The target is a Streptomyces protein annotated as polyketide cyclase / dehydrase and lipid transport.

Target sequence: MPRWTHHRFRDVWDLDAPPALVFARLEDPAHYPRWWPQVRRVRAVDEHTGSAVIRSALPYGIHITLTGLLRDPERGVLEAAVRGDLEGWARWTVRPRAAGPQTTRAVYEQEVELRAAPLRRFALPGRPVFRLNHALMMRAGRRGLAALLEAEREAV

Starting minibinder: NKAELRHLIFVHKHFIAYFEEQYGILAREDNSDDDPEGDLRLLQLIEDVIRGFRAALAALEEADRQ

Co-folded model of the target and the binder:
């Protein structure tokens, strides 16, 4: 039973920064383009909803809106509904690592249906392309945030 | 129609070349730091994408010969 459009992802980012600082950076999507190369544009729609354009490995963008569902700084949880070219939800869970309070494990989870029409028009198996896009995005995001946090630590 | 088929053939050839170049760049990257297993998995994903494009191209070229 093929489910070419349904995808689940789980990624772990281990970062040398306090959980509160990591949470603060992740809860602020307006600044994602400063450190996350695939996030091209973020625009507030209302207090809890923003729109974003995500760069694809193919020559088109992925257009989504994110609506906040849960913001729990005490438990380190950020969860949003995803609409548009992707339909579903995404969640960060941000916790200290066992090594101490100056290190963080941020777990990203996502379950979405891929609705992007260009993949269908190219008669491509959309699954490997979308999974590659996700892997590239998460690699670049982890490296970008780690570099930002390192630069902020050194500037103190 | 034939014009659409030939356009799709051109696009598929373009992206095969593009992803082969990306594979080569990533494979030659001197990245001794933090996620070598992730990088190997990424190379495998690029190979899977290339394979998908090559299969689709073969089907398009067969359709164009009909």
């Amino acid at each position: 039973m093929p489910r070419w459009t349904h995808h689940r992802f789980r990624d772990v980012w281990d970062l040398d920064a306090p959980p509160a600082l990591v949470f603060a950076r992740l809860e602020d999507p307006a600044h994602y383009p400063r450190w996350w190369p695939q996030v091209r544009r973020v625009r507030a729609v209302d207090e809890h909803t923003g729109s974003a354009v995500i760069r694809s490995a193919l020559p088109y963008g992925i257009h989504i809106t994110l609506t906040g569902l849960l913001r729990d700084p005490e438990r380190g949880v950020l969860e949003a509904a995803v609409r548009g070219d992707l339909e579903g939800w995404a969640r960060w869970t941000v916790r200290p690592r066992a090594a101490g309070p100056q290190t963080t494990r941020a777990v990203y989870e996502q379950e979405v249906e891929l609705r992007a029409a260009p993949l269908r028009r190219f008669a491509l198996p959309g699954r490997p392309v979308f999974r590659l896009n996700h892997a590239l995005m998460m690699r670049a995001g982890r490296r970008g945030l780690a570099a930002l946090l390192e630069a902020e630590r050194e500037a103190v | 129609n034939k014009a659409e088929l030939r356009h799709l053939i051109f696009v598929h050839k373009h992206f095969i070349a593009y992803f082969e170049e990306q594979y080569g760049i990533l494979a030659r990257e001197d990245n001794s730091d933090d996620d070598p297993e992730g990088d190997l998995r990424l190379l495998q994903l690029i190979e899977d994408v290339i394979r998908g494009f090559r299969a689709a191209l073969a089907a398009l070229e067969e359709a164009d010969r009909q």

All structures and outcomes here are computed predictions, and none has been confirmed by experiment.

Step 1. Would ordering p.Ile46Thr give me a better binder than the starting design?

Result: Yes, a far better one is predicted, and it becomes the running best. On binder helix 2, Ile46 rests against target Leu132, whereas threonine only grazes Leu132 and Leu136. The binder shifts, bringing its Phe10 onto target Pro59 and its His14 into a hydrogen bond with the backbone of target Ala57. The smaller side chain may let helix 1 settle against that loop.

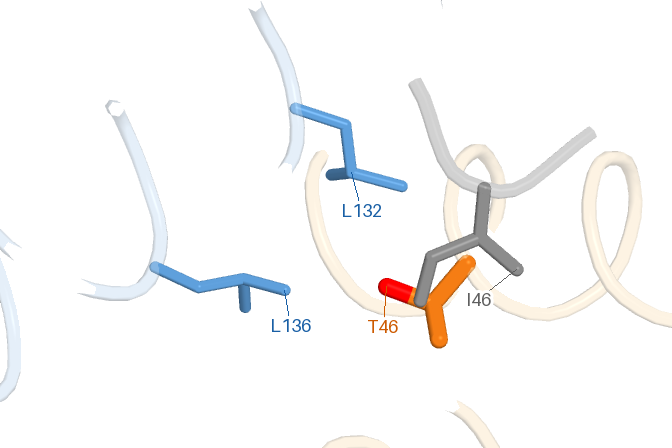
The p.Ile46Thr site with target Leu132 and Leu136, showing the old side chain in gray, the new in orange and target residues in blue. Each close-up shows one of several predicted models, with close polar atoms joined by dashes; the text follows the consensus of the predictions, so the two can differ.

Step 2. How does p.His14Phe/p.Asp33Lys alter the interaction with the target?

Result: The predicted interaction is greatly diminished. Phenylalanine cannot make His14's hydrogen bond to target Ala57 and also leaves Pro59. In the binder's loop, lysine forfeits Asp33's salt bridges to target Arg142 and Arg143. Either loss could be responsible.

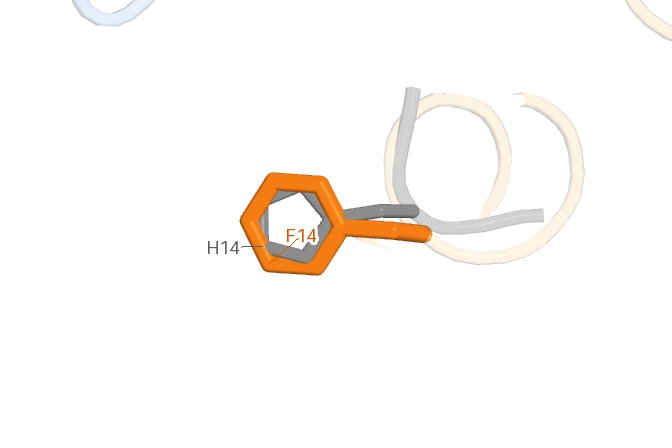
The p.His14Phe site, with the old binder overlaid on the new pose and no target residue near enough to draw.

Step 3. Claim: p.Tyr18Leu/p.Glu21Gln binds better than the running best. Agree or disagree?

Result: Disagree; it is predicted to bind worse. Binder Tyr18 lies along target Arg55, Ser56 and Ala57 and hydrogen-bonds to Asn133, while binder Glu21 pairs with Arg55. Neither replacement holds a lasting contact and the pose moves, suggesting that the ring, the charge or both help position helix 1.

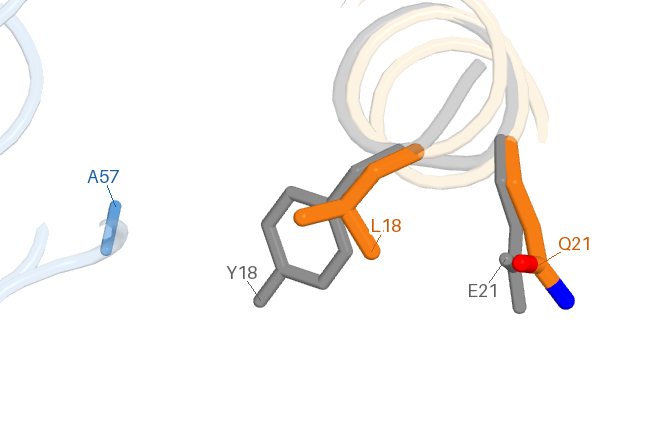
The p.Tyr18Leu/p.Glu21Gln sites near target Ala57, with the old binder overlaid on the new pose.

Step 4. Would p.His7Tyr/p.Leu26Tyr outcompete the running best for the target?

Result: No, it is predicted to lose heavily. Binder Tyr7 still meets target Phe122 but lacks histidine's hydrogen bond to target Tyr60. Binder Tyr26 keeps leucine's contacts with target Leu136 and Arg139, yet its bulk may disturb the charged patch nearby, where binder Asp33 loses its bridge to Arg142.

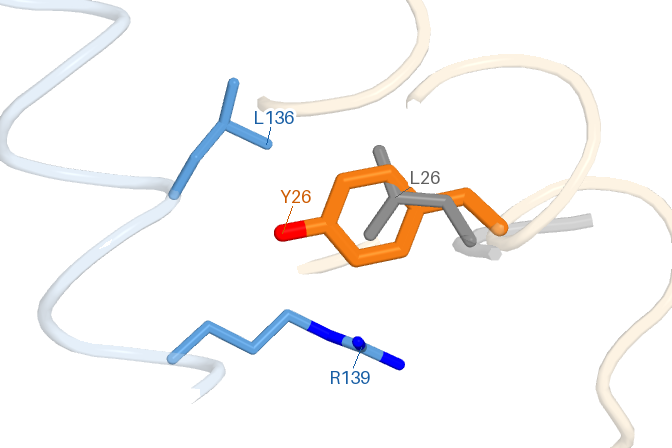
The p.Leu26Tyr site with target Leu136 and Arg139.

Step 5. Would ordering p.Phe15Arg/p.Thr46Trp give me a better binder than I have now?

Result: No, a far worse one is predicted. The variant cannot be placed reliably, so its contacts are unknown. Plausibly, a charge is unwelcome where binder Phe15 met target Ala57 and Leu58, or tryptophan is too large where binder Thr46 skimmed target Leu132 and Leu136.

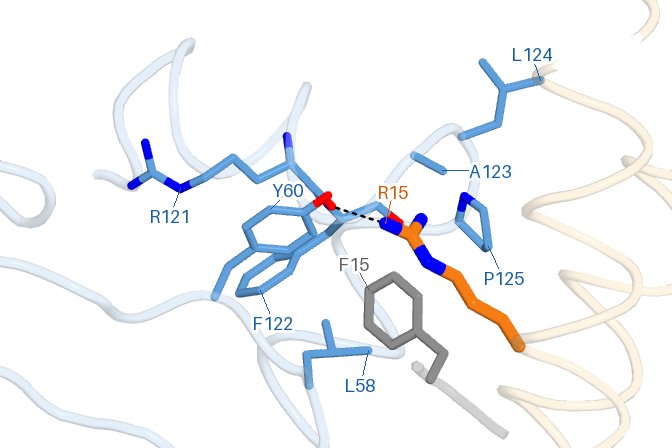
The p.Phe15Arg site with target residues including Leu58, Tyr60 and Phe122.

Step 6. How does p.Phe15Tyr/p.Asp39Glu alter the interaction?

Result: The modelled interaction is sharply diminished. Binder Glu39 retains aspartate's salt bridge to target Arg139 and adds Arg143. However, binder Tyr15 leaves target Ala57 and Leu58 and merely brushes Pro59, and the shifted binder loses its His14 hydrogen bond. The added hydroxyl may suit this nonpolar spot poorly, though its effect is not isolated.

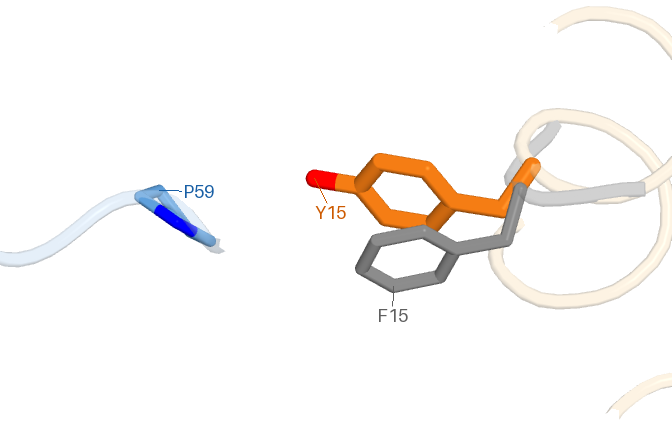
The p.Phe15Tyr site near target Pro59, with the old binder overlaid on the new pose.

Step 7. Claim: p.Phe19Leu/p.Glu21Phe binds better than the running best. Agree or disagree?

Result: Disagree; it is expected to bind far worse. Binder Phe19 spans target Ala57, Val129, Leu132 and Leu136, whereas leucine scarcely reaches Leu132. Binder Phe21 gives up glutamate's salt bridge to target Arg55 and finds no stable partner. Both nonpolar packing and charge pairing suffer.

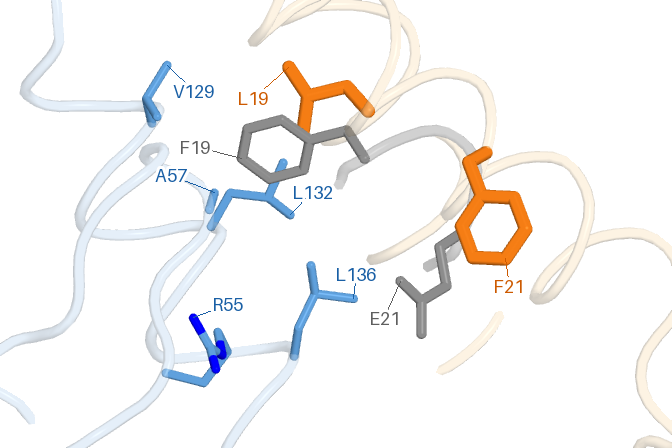
The p.Phe19Leu/p.Glu21Phe sites with target Arg55, Ala57, Val129, Leu132 and Leu136.

Step 8. Would p.Phe10Tyr/p.His14Ser outcompete the running best?

Result: Plausibly not; they look evenly matched in the prediction, so neither mutation is kept. Both new residues stay against target Pro59, and serine preserves the hydrogen bond to the Ala57 backbone. That bond may matter more at binder position 14 than the histidine ring does.

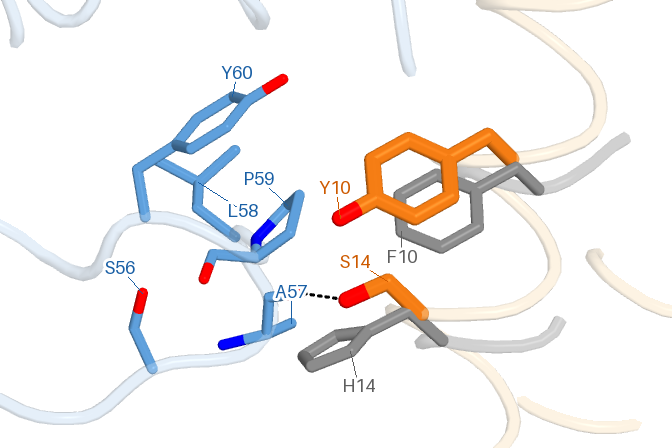
The p.Phe10Tyr/p.His14Ser sites along the target loop from Ser56 to Tyr60.

Step 9. Would ordering p.Gln22Phe/p.Leu45Asp give me a better binder?

Result: No, a worse one is predicted. Binder residue 22 trades target Leu136 for Pro37, Gln38 and Arg55. Binder Asp45 presses a charge against target Leu132, which leucine only grazed, probably an unfavorable match. The binder's His14 gains hydrogen bonds, but its Glu29 and Asp33 lose bridges to target Arg139 and Arg143, respectively.

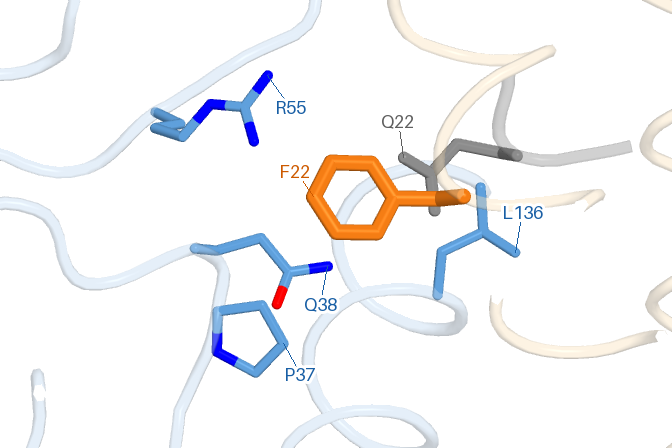
The p.Gln22Phe site with target Pro37, Gln38, Arg55 and Leu136.

Step 10. How does p.Phe19Trp/p.Ile25Glu alter the interaction?

Result: The computed interaction is greatly diminished. Binder Trp19 keeps target Ala57 and Leu132 but loses Val129 and Leu136, and the binder's His14 hydrogen bond disappears. Binder position 25 has no consistent contact before or after, so a poor fit of the larger ring seems the likelier cause.

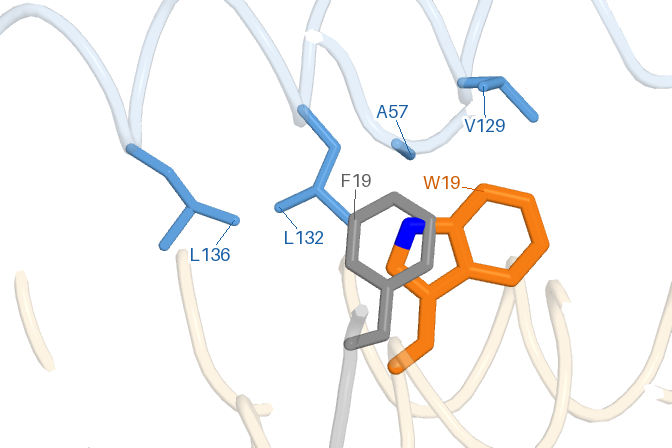
The p.Phe19Trp site with target Ala57, Val129, Leu132 and Leu136.

Step 11. Claim: p.Val11Ala/p.Asp39Met binds better than the running best. Agree or disagree?

Result: Disagree; predicted binding is far worse. No trustworthy arrangement emerges, leaving only the old contacts as clues. Binder Val11 lightly touches target Pro59, while binder Asp39 makes a salt bridge to target Arg139 that methionine cannot form. That may be the greater loss.

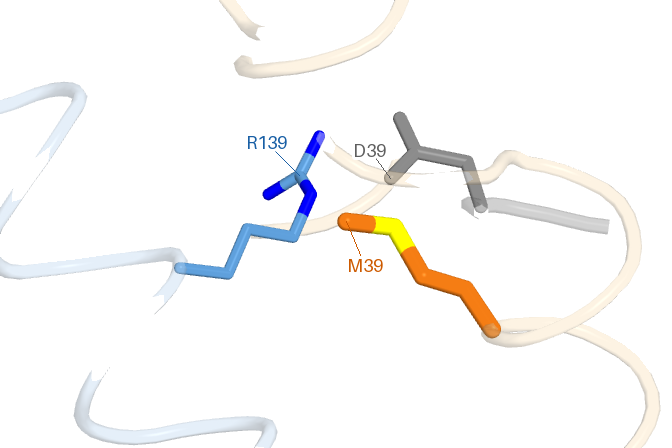
The p.Asp39Met site near target Arg139, with the variant overlaid on the earlier design's pose.

Step 12. Would p.Leu26Val/p.Asp34Gln outcompete the running best?

Result: Yes, it is predicted to, and both mutations are carried forward. Binder Val26 keeps target Arg139 but releases Leu136, and binder Gln34 lies against target Arg142 without aspartate's salt bridge. Elsewhere, binder Asp30 gains a backbone hydrogen bond with target Arg143, while binder Tyr18 loses its bond to target Asn133. These mixed changes do not clearly explain the gain.

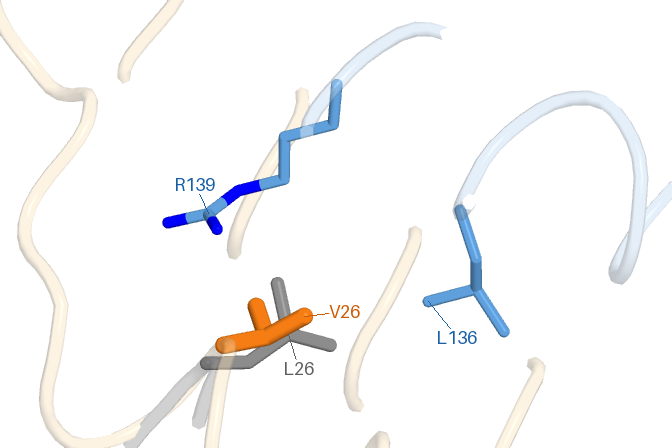
The p.Leu26Val site with target Leu136 and Arg139.

Step 13. Would ordering p.Phe10Trp give me a better binder than I have now?

Result: No, an equivalent one is predicted, so Phe10 stays. Tryptophan covers target Pro59 as phenylalanine does and also reaches Tyr60. With tyrosine tolerated too, this position seems to accept aromatic rings of varied size.

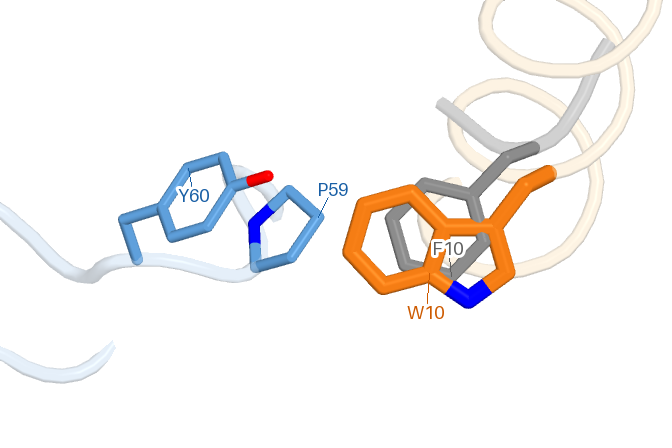
The p.Phe10Trp site with target Pro59 and Tyr60.

Step 14. How does p.Tyr18Ser/p.Glu29Asp alter the interaction?

Result: The predicted interaction is severely diminished. Binder Ser18 touches target Ala57 and hydrogen-bonds to the Ser56 backbone, but lacks tyrosine's broad cover of that loop. Binder Asp29 loses glutamate's links to target Arg139 and Arg143, suggesting that an acid here also needs enough reach.

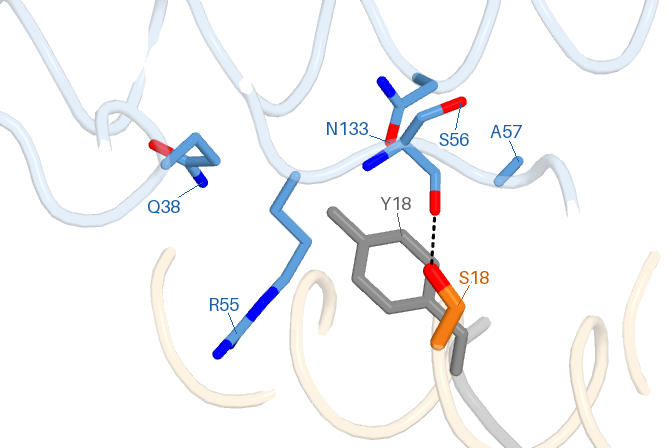
The p.Tyr18Ser site with target Gln38, Arg55, Ser56, Ala57 and Asn133.

Step 15. Claim: p.His14Val/p.Phe15Trp binds better than the running best. Agree or disagree?

Result: Disagree; it is modelled as binding far worse. Valine's side chain cannot hydrogen-bond to target Ala57 as histidine's does. Binder Trp15 keeps Ala57 but exchanges target Leu58 and Leu124 for Leu136. The pose changes, and the binder's Phe10 and Tyr18 lose loop contacts; either mutation might dislodge helix 1.

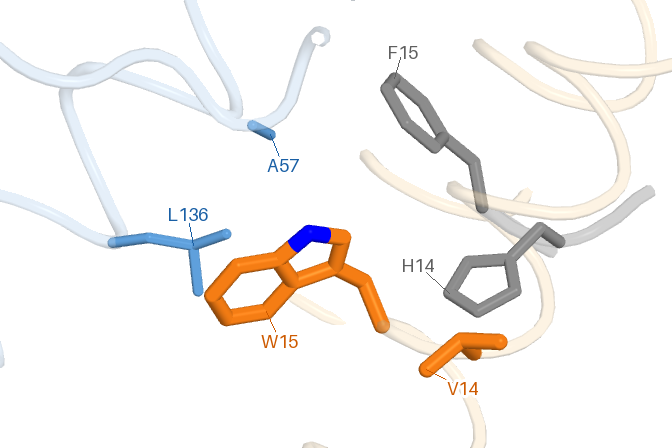
The p.His14Val/p.Phe15Trp sites near target Ala57 and Leu136, with the old binder overlaid on the new pose.

Step 16. Would p.Asp30Trp/p.Leu45Phe outcompete the running best?

Result: Yes, by a wide predicted margin, and both mutations are kept. Binder Phe45 adds target Pro128 to leucine's contact with Leu132, plausibly covering more nonpolar surface. Binder Trp30 loses the backbone hydrogen bond with target Arg143 and only skims Arg139. In the binder's loop, Asp33 regains its bridge to target Arg143, and Gln34 hydrogen-bonds to the backbone of target Asp14. Neither mutation can be credited alone.

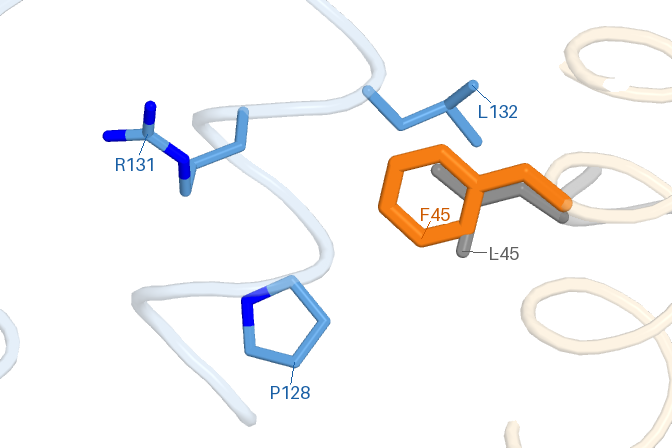
The p.Leu45Phe site with target Pro128, Arg131 and Leu132.

Step 17. Would ordering p.Phe15Met give me a better binder?

Result: No, an equivalent one is expected, and Phe15 remains. Phenylalanine contacts target Ala57, Leu58 and Val129, while methionine retains only Ala57. A flexible nonpolar chain apparently suffices here.

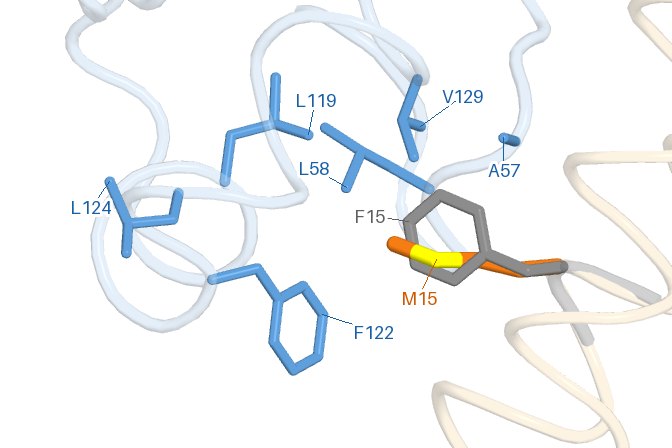
The p.Phe15Met site with target residues including Ala57, Leu58 and Val129.

Step 18. How does p.Val26Ile/p.Thr46Tyr alter the interaction?

Result: The modelled interaction is greatly diminished. Isoleucine meets target Arg139 as valine does, but tyrosine hardly touches target Leu132, against which binder Thr46 now sits. Binder Gln34 also loses target Asp14 and Arg142. A preference for a small residue at binder position 46 would fit this step as well as steps 1 and 5.

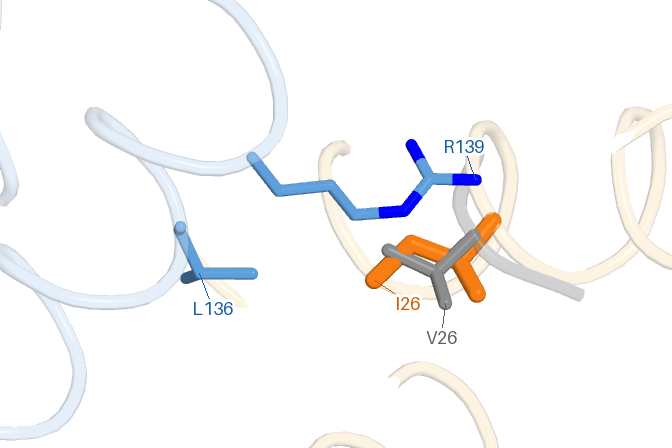
The p.Val26Ile site with target Leu136 and Arg139.

Step 19. Claim: p.Leu8Met binds better than the running best. Agree or disagree?

Result: Disagree; predicted binding is about equal, and Leu8 stays. Both side chains lean on target Phe122, probably offering it a similar nonpolar surface.

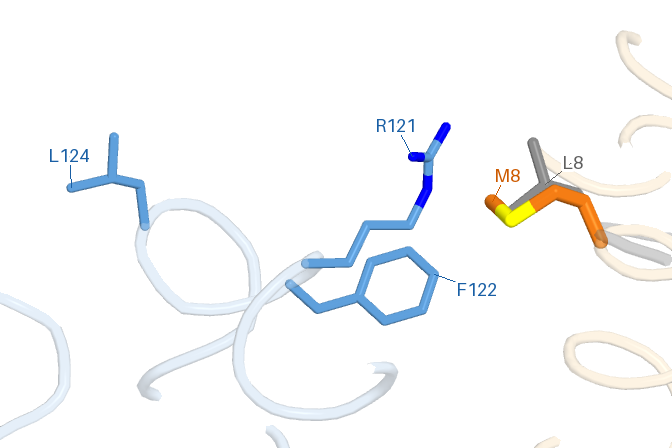
The p.Leu8Met site with target Arg121, Phe122 and Leu124.

The best design overall comes from step 16. It carries p.Leu26Val/p.Asp30Trp/p.Asp34Gln/p.Leu45Phe/p.Ile46Thr and is predicted to bind far better than the start, with a confidently modelled interface.

Final sequence: NKAELRHLIFVHKHFIAYFEEQYGIVAREWNSDQDPEGDLRLLQFTEDVIRGFRAALAALEEADRQ

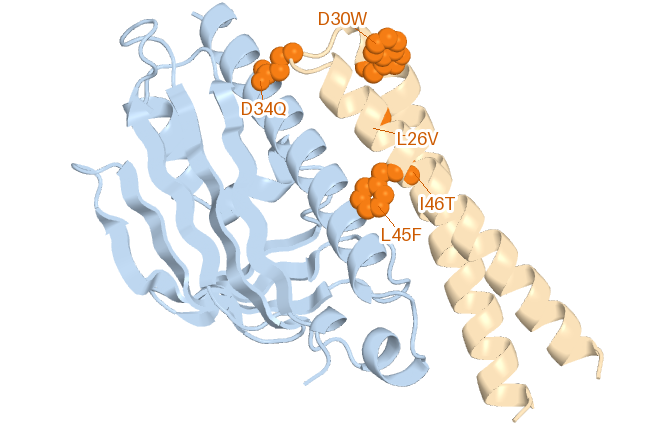
The whole final complex, with the target pale blue, the binder pale orange and side chains that differ from the start as orange spheres.

The predictions favor a nonpolar center on binder helix 1, with Phe19 spanning target Ala57, Val129, Leu132 and Leu136, and phenylalanine or methionine at position 15. Along the target loop from Arg55 to Tyr60, they favor the binder's His7, an aromatic residue at 10, a hydrogen-bonding histidine or serine at 14, Tyr18 and Glu21. Leucine or methionine at binder position 8 suits target Phe122.

On binder helix 2, they favor Phe45 over target Pro128 and Leu132, with a small threonine beside it at 46. The target's Arg139, Arg142 and Arg143 are best met by the binder's acidic Glu29, Asp33 and Asp39, accompanied by Val26 and Gln34.

The predictions disfavor removing those acids, shortening Glu29, losing the hydrogen bond at 14 or the ring at 18, resizing Phe19, putting arginine, tyrosine or tryptophan at 15, and placing an acid at 45 or a large ring at 46. These warnings come from paired mutations, so each position's share remains an inference.